# Nanobody designs against UPF0102 protein TBC1_11206

Target, TBC1_11206 from Bacteroidota: MAEHNDLGRAGEEIAAKHLRDHGYTIRDTNWRFGKDEIDIIAETDNCLVVVEVKTRTSNYFGEPEVFVNSAKQRFLVRATQAYIEKNNIEKEARFDIISVILNNTTKRVHHIEDAFYPVL

Starting nanobody, numbered sequentially like the target: EVQLVESGGGLVQTGGSLRLSCTASGSISKLRYMGWYRQVPGTQYELVAGINRNDFTIYEDSVKGRFTISRDNAKNTLYLQMNSLKPEDTGMYYCAGPIKRSIRASWGQGTQVTVSS

Structure prediction before any mutation:
Amino acid sequence: MAEHNDLGRAGEEIAAKHLRDHGYTIRDTNWRFGKDEIDIIAETDNCLVVVEVKTRTSNYFGEPEVFVNSAKQRFLVRATQAYIEKNNIEKEARFDIISVILNNTTKRVHHIEDAFYPVL
Amino acid sequence: EVQLVESGGGLVQTGGSLRLSCTASGSISKLRYMGWYRQVPGTQYELVAGINRNDFTIYEDSVKGRFTISRDNAKNTLYLQMNSLKPEDTGMYYCAGPIKRSIRASWGQGTQVTVSS
């Protein structure tokens, strides 16, 4: 019930805190474009950083495998281009994954910088 | 701008293996990300596998466990080892990496992979 909504929101909040703690500026969260959204848009002095957040309750056999399929990559190209144009961004884009393992006993964050580049 | 050249494609039977190579004109260790992509004619390009400068890898679900992306910075080459090939893997395979000051990528010319029954 509330736990499902809390988990997703908690994962994104944990990712945002991680970014702020590591010197990133958060520009937008859940930025909608068409039928999908960019989870977090952040920046450093040099980069616009587009972040996909993956939240899981278990790291059963090690770090979770993380994948951004071709459809998501096509979305991210279009959405990021639109964001850059709308906001007159002149920084290079970087695409990161933040994997969050969150359950009753564990809170673990794995930030993968430059995890992919959406060439599609 | 980095020039990319793919090789290693060919005709192979179902269950066979191929190793694709992608050689870059510049040092691949300076590229933040490189990937293998494929296209069946008349369809959209799809990601096959990607690797970042820290050797983090991403795989498309249908190739996970069968394909392995790797790179050899000393040989300036990106590899895709393809095992247990299926007819569905048939297509033109490209390597690609980012272009500075753009979200577009530099692409190779492609190498054909054909998997027969």

All structures and outcomes here come from computed predictions, not from measurements of affinity.

## Design 1: I99F+S102F

I99F+S102F weakens predicted binding relative to the parent, the best design so far, which here is the starting nanobody. In the parent's CDR3, I99 has no lasting contact and the S102 backbone hydrogen-bonds to target Y117. With both replaced by bulky rings, the binder cannot be placed reliably, so the cause is unresolved.

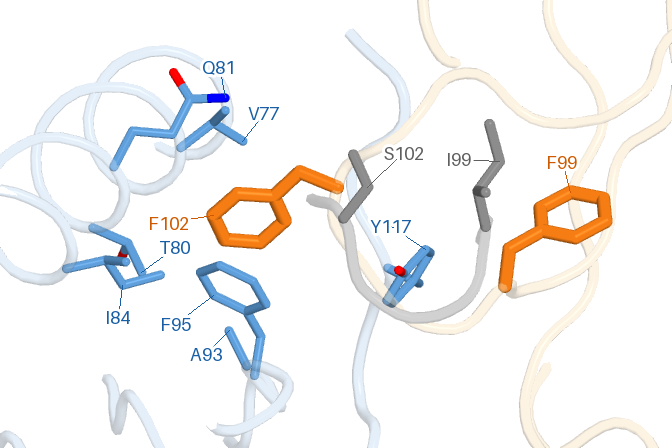
I99F+S102F near target Q81, F95 and Y117, with old side chains gray, new ones orange and target residues blue. Throughout, dashed lines are the polar contacts of just the one model drawn; the discussion ignores those that don't recur across predictions.

## Design 2: N52H+I58S

Were the binder to take on N52H+I58S, the predicted result would be a large loss of binding. In CDR2, N52 hydrogen-bonds to the backbone of target E113 and D114, while I58 rests against target F116. The variant's position is uncertain; histidine may disturb the bonds, and serine offers little hydrophobic surface.

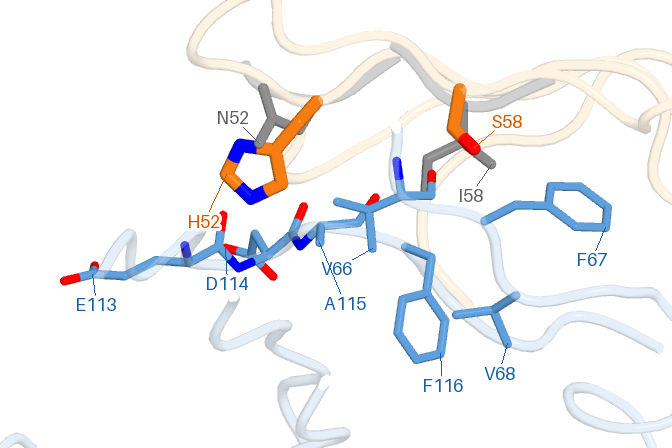
N52H+I58S overlaid on the parent's pose, near target V66, E113, D114 and F116.

## Design 3: R32I+S102H

R32I+S102H is predicted to be unfavorable. R32, in CDR1, forms a salt bridge with target D114 and a hydrogen bond to the backbone of target A93. Isoleucine can supply neither, but without a dependable model its effect cannot be separated from that of S102H.

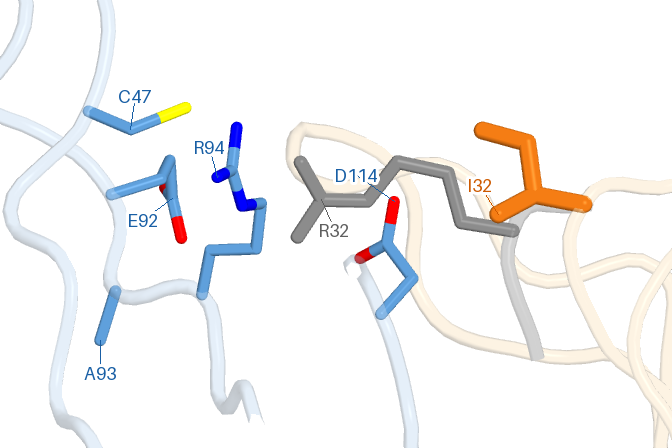
R32I near target A93, R94 and D114.

## Design 4: F56L+I99L

With F56L+I99L, modelled binding is weaker than the parent's. The CDR2 ring of F56 lies against target I112 and A115, whereas binder I99 has no regular partner. Leucine may cover that patch less well, although the variant has no clear placement to confirm this.

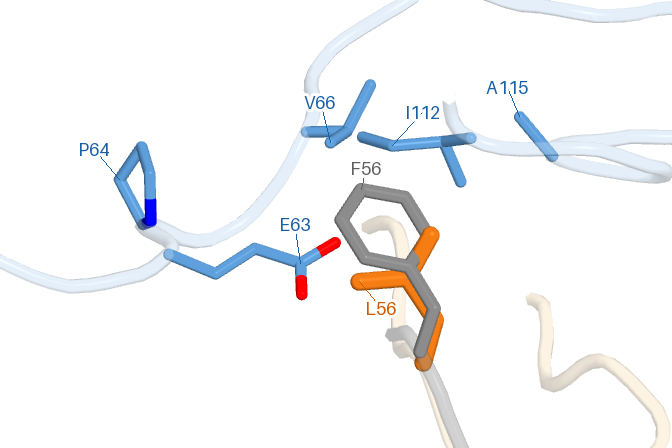
F56L near target V66, I112 and A115.

## Design 5: N52R+S102V

Adopting N52R+S102V would bring a large loss of predicted binding. No trustworthy arrangement emerges. Arginine may be too long to reproduce the bonds from binder N52 to the target backbone, and branched valine could also disturb CDR3.

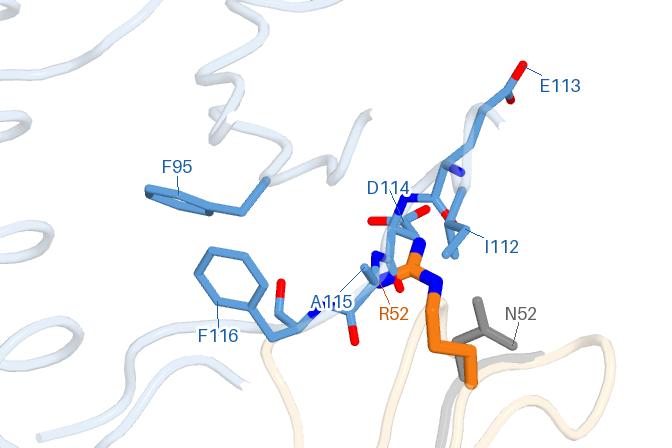
N52R overlaid on the parent's pose, near target E113, D114 and A115.

## Design 6: R104T

R104T has essentially no predicted effect. Both arginine and threonine at this CDR3 position only graze target Y117, suggesting that the side chain matters little, although binder I58 loses its contact with target F116. The parent is retained.

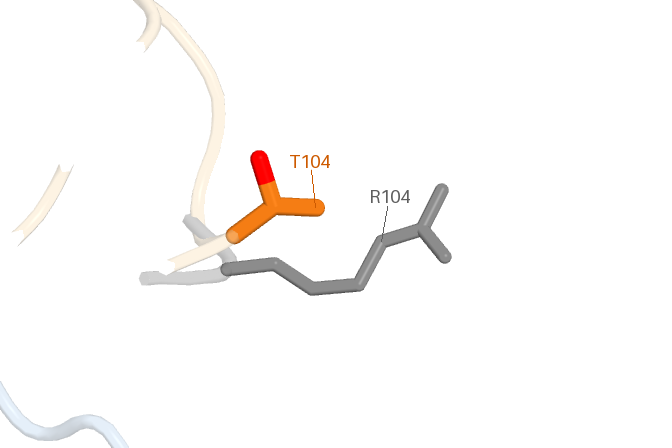
R104T, with no target residue close enough to draw.

## Design 7: Y33F+I58L

Y33F+I58L improves predicted binding, and this design becomes the parent. In CDR1, F33 keeps the tyrosine's contacts with target A115, F116 and Y117, so the hydroxyl appears dispensable. Binder L58 retains target F116 and also reaches target V66. Leucine's different branching may suit this hydrophobic surface, but neither change is tested alone.

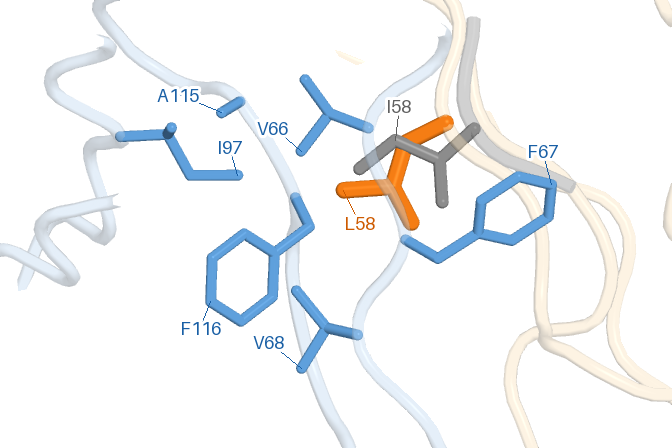
I58L near target V66, V68 and F116.

## Design 8: I99V+I103H

Were the binder to carry I99V+I103H, predicted binding would improve, and both changes are kept. Position 99 remains without a stable partner, and H103 gives up the isoleucine's contact with target Y117. The gains lie elsewhere: binder Y45 meets target V119, binder K100 meets target E92, and binder D61 forms a backbone hydrogen bond with target V68. An indirect effect on CDR3 shape is possible, but the changed residues' own contacts do not explain the result.

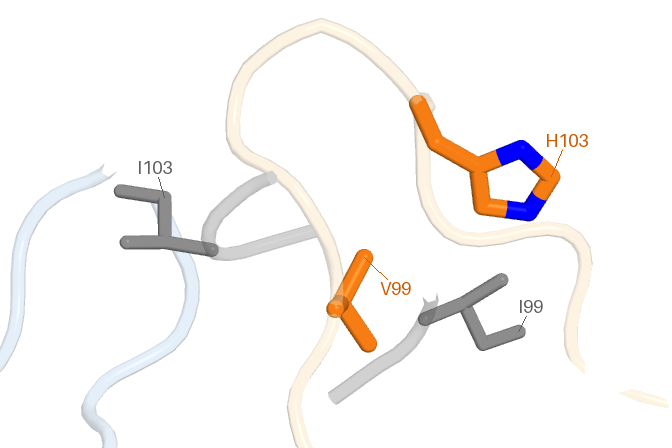
I99V+I103H with the old binder overlaid on the new pose and no target residue close enough to draw.

## Design 9: R32Y+S102T

R32Y+S102T is predicted to be strongly unfavorable. Binder Y32 still touches target D114 but cannot form the salt bridge. Binder T102 reaches target E92, where this parent's serine has no consistent contact. CDR2 also gains contacts with target P64 and E65 while L58 loses target V66. The missing charge is a plausible cause, despite these new contacts.

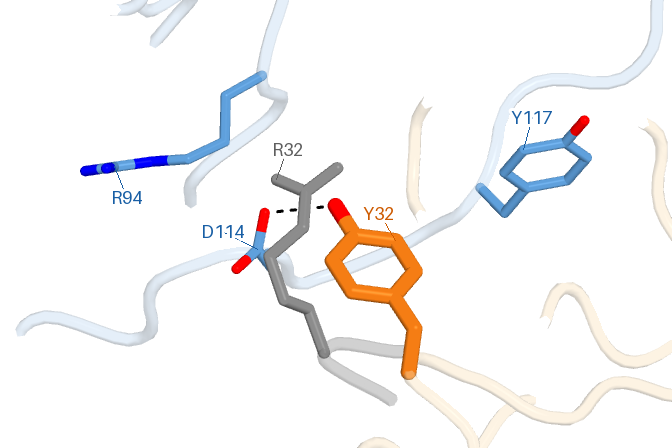
R32Y near target R94, D114 and Y117.

## Design 10: L58I+Y59D

With L58I+Y59D, computed binding falls far below the parent's. Binder L58 contacts target V66, V68 and F116, of which isoleucine keeps only V66. Neighboring Y59 lies against target E65 and F67 and pairs its backbone with target V66 and V68; aspartate merely brushes F67. The binder shifts and loses framework contacts with target N69, S70 and Q73, suggesting that this CDR2 segment helps hold it in register.

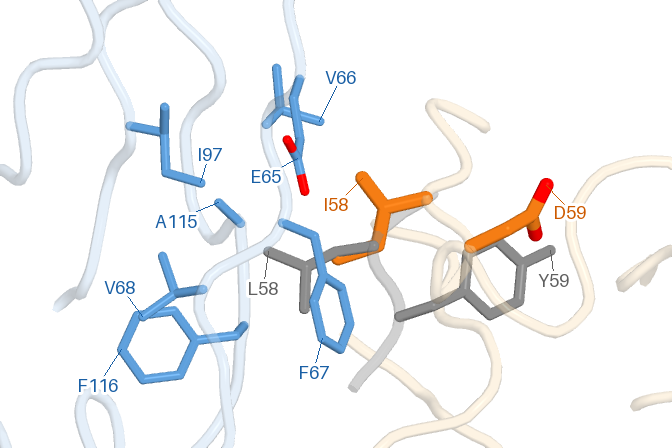
L58I+Y59D near target E65, V66, F67, V68 and F116.

## Design 11: R32Q+N52R

Taking on R32Q+N52R would sharply reduce predicted binding. The changes remove the arginine that pairs with target D114 and the asparagine that bonds to the backbone of target E113. Both losses could matter, but the variant's placement is too uncertain to tell.

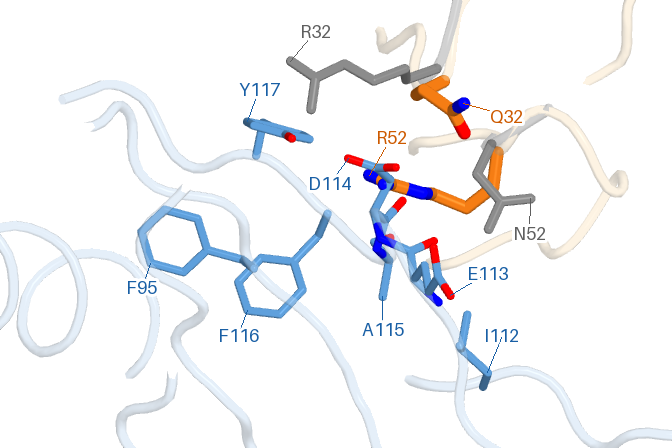
R32Q+N52R overlaid on the parent's pose, near target E113, D114 and Y117.

## Design 12: R32N+P98T

R32N+P98T is unfavorable in the prediction. Binder N32 loses the salt bridge and only skims target E113. In CDR3, a backbone hydrogen bond from T98 replaces the proline's packing against target Y117. The binder moves, with F33 trading target F116 and Y117 for I112, and the new contacts apparently fail to compensate.

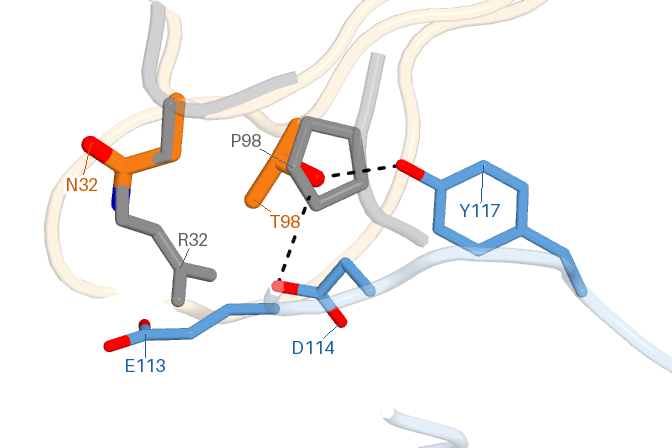
R32N+P98T near target E113, D114 and Y117, with the old binder overlaid on the new pose.

## Design 13: K100H

K100H leaves predicted binding about unchanged, so the parent stays. The CDR3 lysine rests against target E92, which histidine hardly reaches, and the bond between binder D61 and target V68 disappears. Neither contact seems essential.

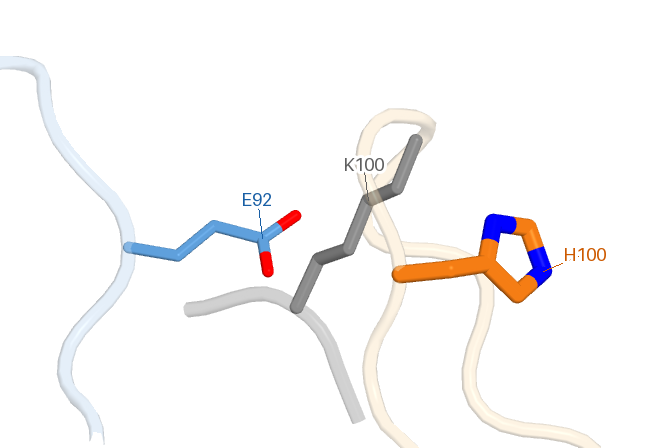
K100H near target E92, with the old binder overlaid on the new pose.

## Design 14: N52F+Y59L

Were N52F+Y59L introduced, the expected result would be a large loss of binding. Phenylalanine lacks the amide that bonds to the backbone of target E113, and leucine removes the ring lying against target E65 and F67. Either could contribute, and no reliable complex is obtained.

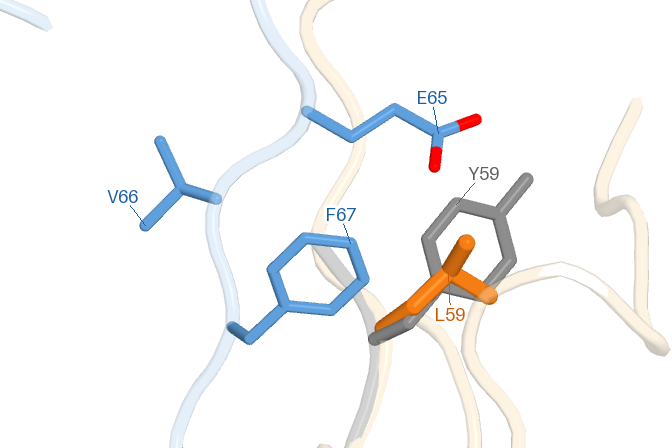
Y59L overlaid on the parent's pose, near target E65, V66 and F67.

## Design 15: R32E

R32E alone is predicted to be strongly unfavorable. It replaces the salt bridge with a negative charge beside target D114. Binder R101 now pairs with D114, but comes close to the similarly charged target R94. Every design that replaces R32 fares worse, consistent with a need for positive charge here.

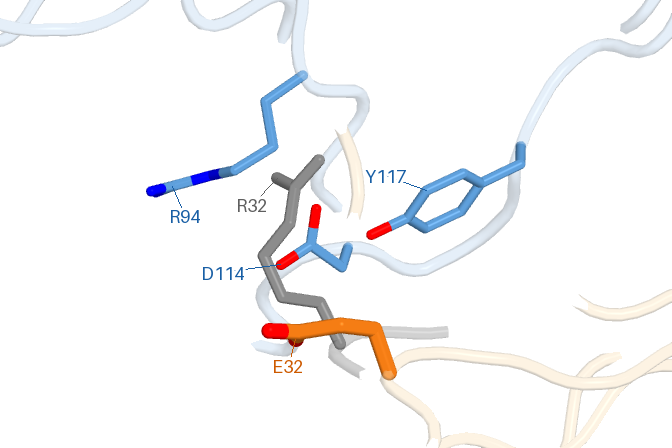
R32E near target R94, D114 and Y117.

## Design 16: N52R

N52R alone greatly weakens modelled binding and leaves the binder's position unresolved. It could therefore account for the losses in designs 5 and 11. Although target E113 and D114 are acidic, binder N52 bonds to the backbone here. The results with arginine, histidine and phenylalanine suggest that a compact amide suits the site better than added bulk or charge.

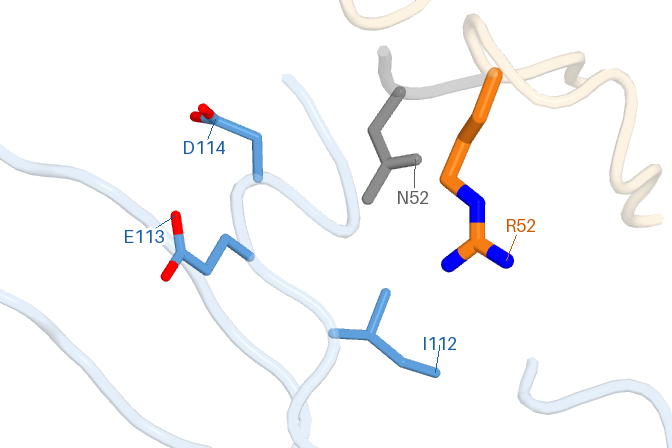
N52R near target I112, E113 and D114.

## Design 17: R101F

Were the binder to take on R101F, predicted binding would improve, and the change is carried forward. The CDR3 arginine contacts only target I84. Phenylalanine nestles against V77, T80, Q81 and I84 on a target helix and A93 and F95 on a target strand. Filling this largely hydrophobic site probably outweighs the lost contacts of binder Y45 and D61 with target V119 and V68, respectively.

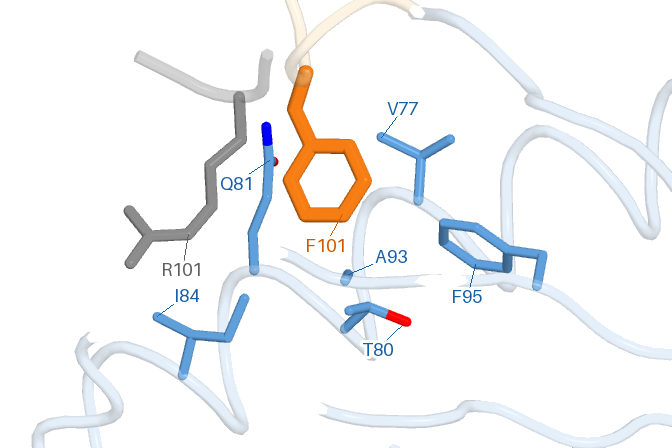
R101F near target V77, T80, Q81, I84, A93 and F95, with the old binder overlaid on the new pose.

## Design 18: D55E+S102A

D55E+S102A is predicted to be strongly unfavorable. Neither binder position, 55 in CDR2 or 102 in CDR3, holds a persistent contact before or after. The framework gains contacts with target R74, but Y37, E46 and L47 lose hydrogen bonds to target Y117, S70 and Q73, respectively. Local contacts do not explain why these small changes cost so much.

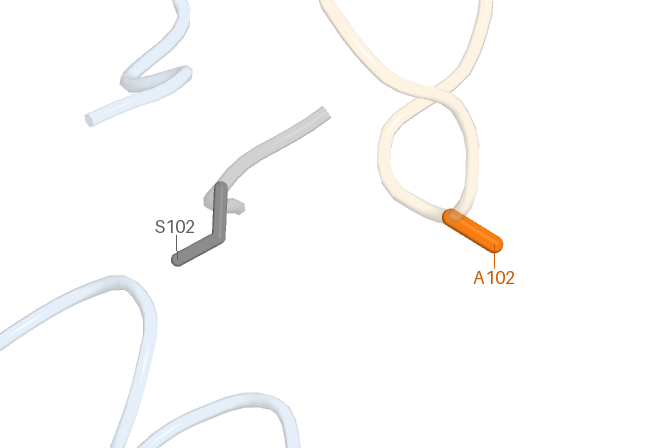
S102A with the old binder overlaid on the new pose and no target residue close enough to draw.

## Final design and target preferences

The best binder is design 17, which carries Y33F+I58L+I99V+I103H+R101F. Its predicted binding is far better than the starting nanobody's, and its interface is modelled with moderate confidence.

Final sequence: EVQLVESGGGLVQTGGSLRLSCTASGSISKLRFMGWYRQVPGTQYELVAGINRNDFTLYEDSVKGRFTISRDNAKNTLYLQMNSLKPEDTGMYYCAGPVKFSHRASWGQGTQVTVSS

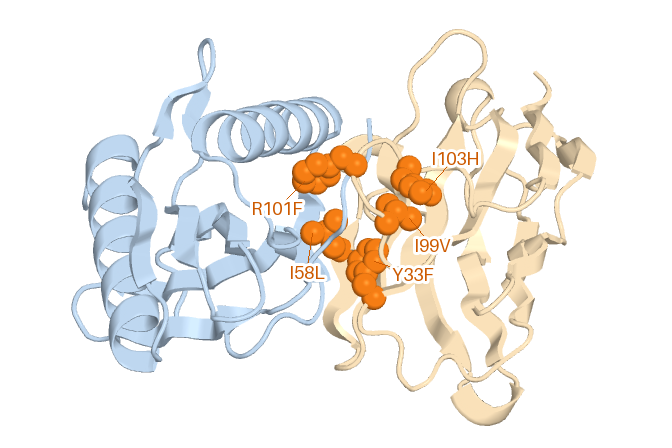
The final complex, with the target pale blue, the binder pale orange and side chains that differ from the start as orange spheres.

The predictions favor two polar anchors on the target loop containing E113 and D114: arginine at binder position 32 for the salt bridge, and asparagine at 52 for the backbone hydrogen bond. Single changes support both.

Around these, the modelled interface favors hydrophobic side chains. Binder F101 fills the site between the target helix and F95, the only gain traced to one change. Binder F33 covers target A115 to Y117, F56 and L58 cover the patch formed by target V66, I112 and F116, and Y59 lies along the target strand from E65 to V68. Evidence for these comes from paired changes. Framework residues Y37, E46, L47, E60 and W107 add contacts but are never varied.

The predictions argue against removing or reversing the charge at binder position 32 and against enlarging 52, and, less directly, against smaller side chains at 56, 58 and 59. Binder positions 100 and 104 tolerate the changes tried. Every design replacing S102 fares worse, though always alongside another change, so keeping that serine is the cautious choice.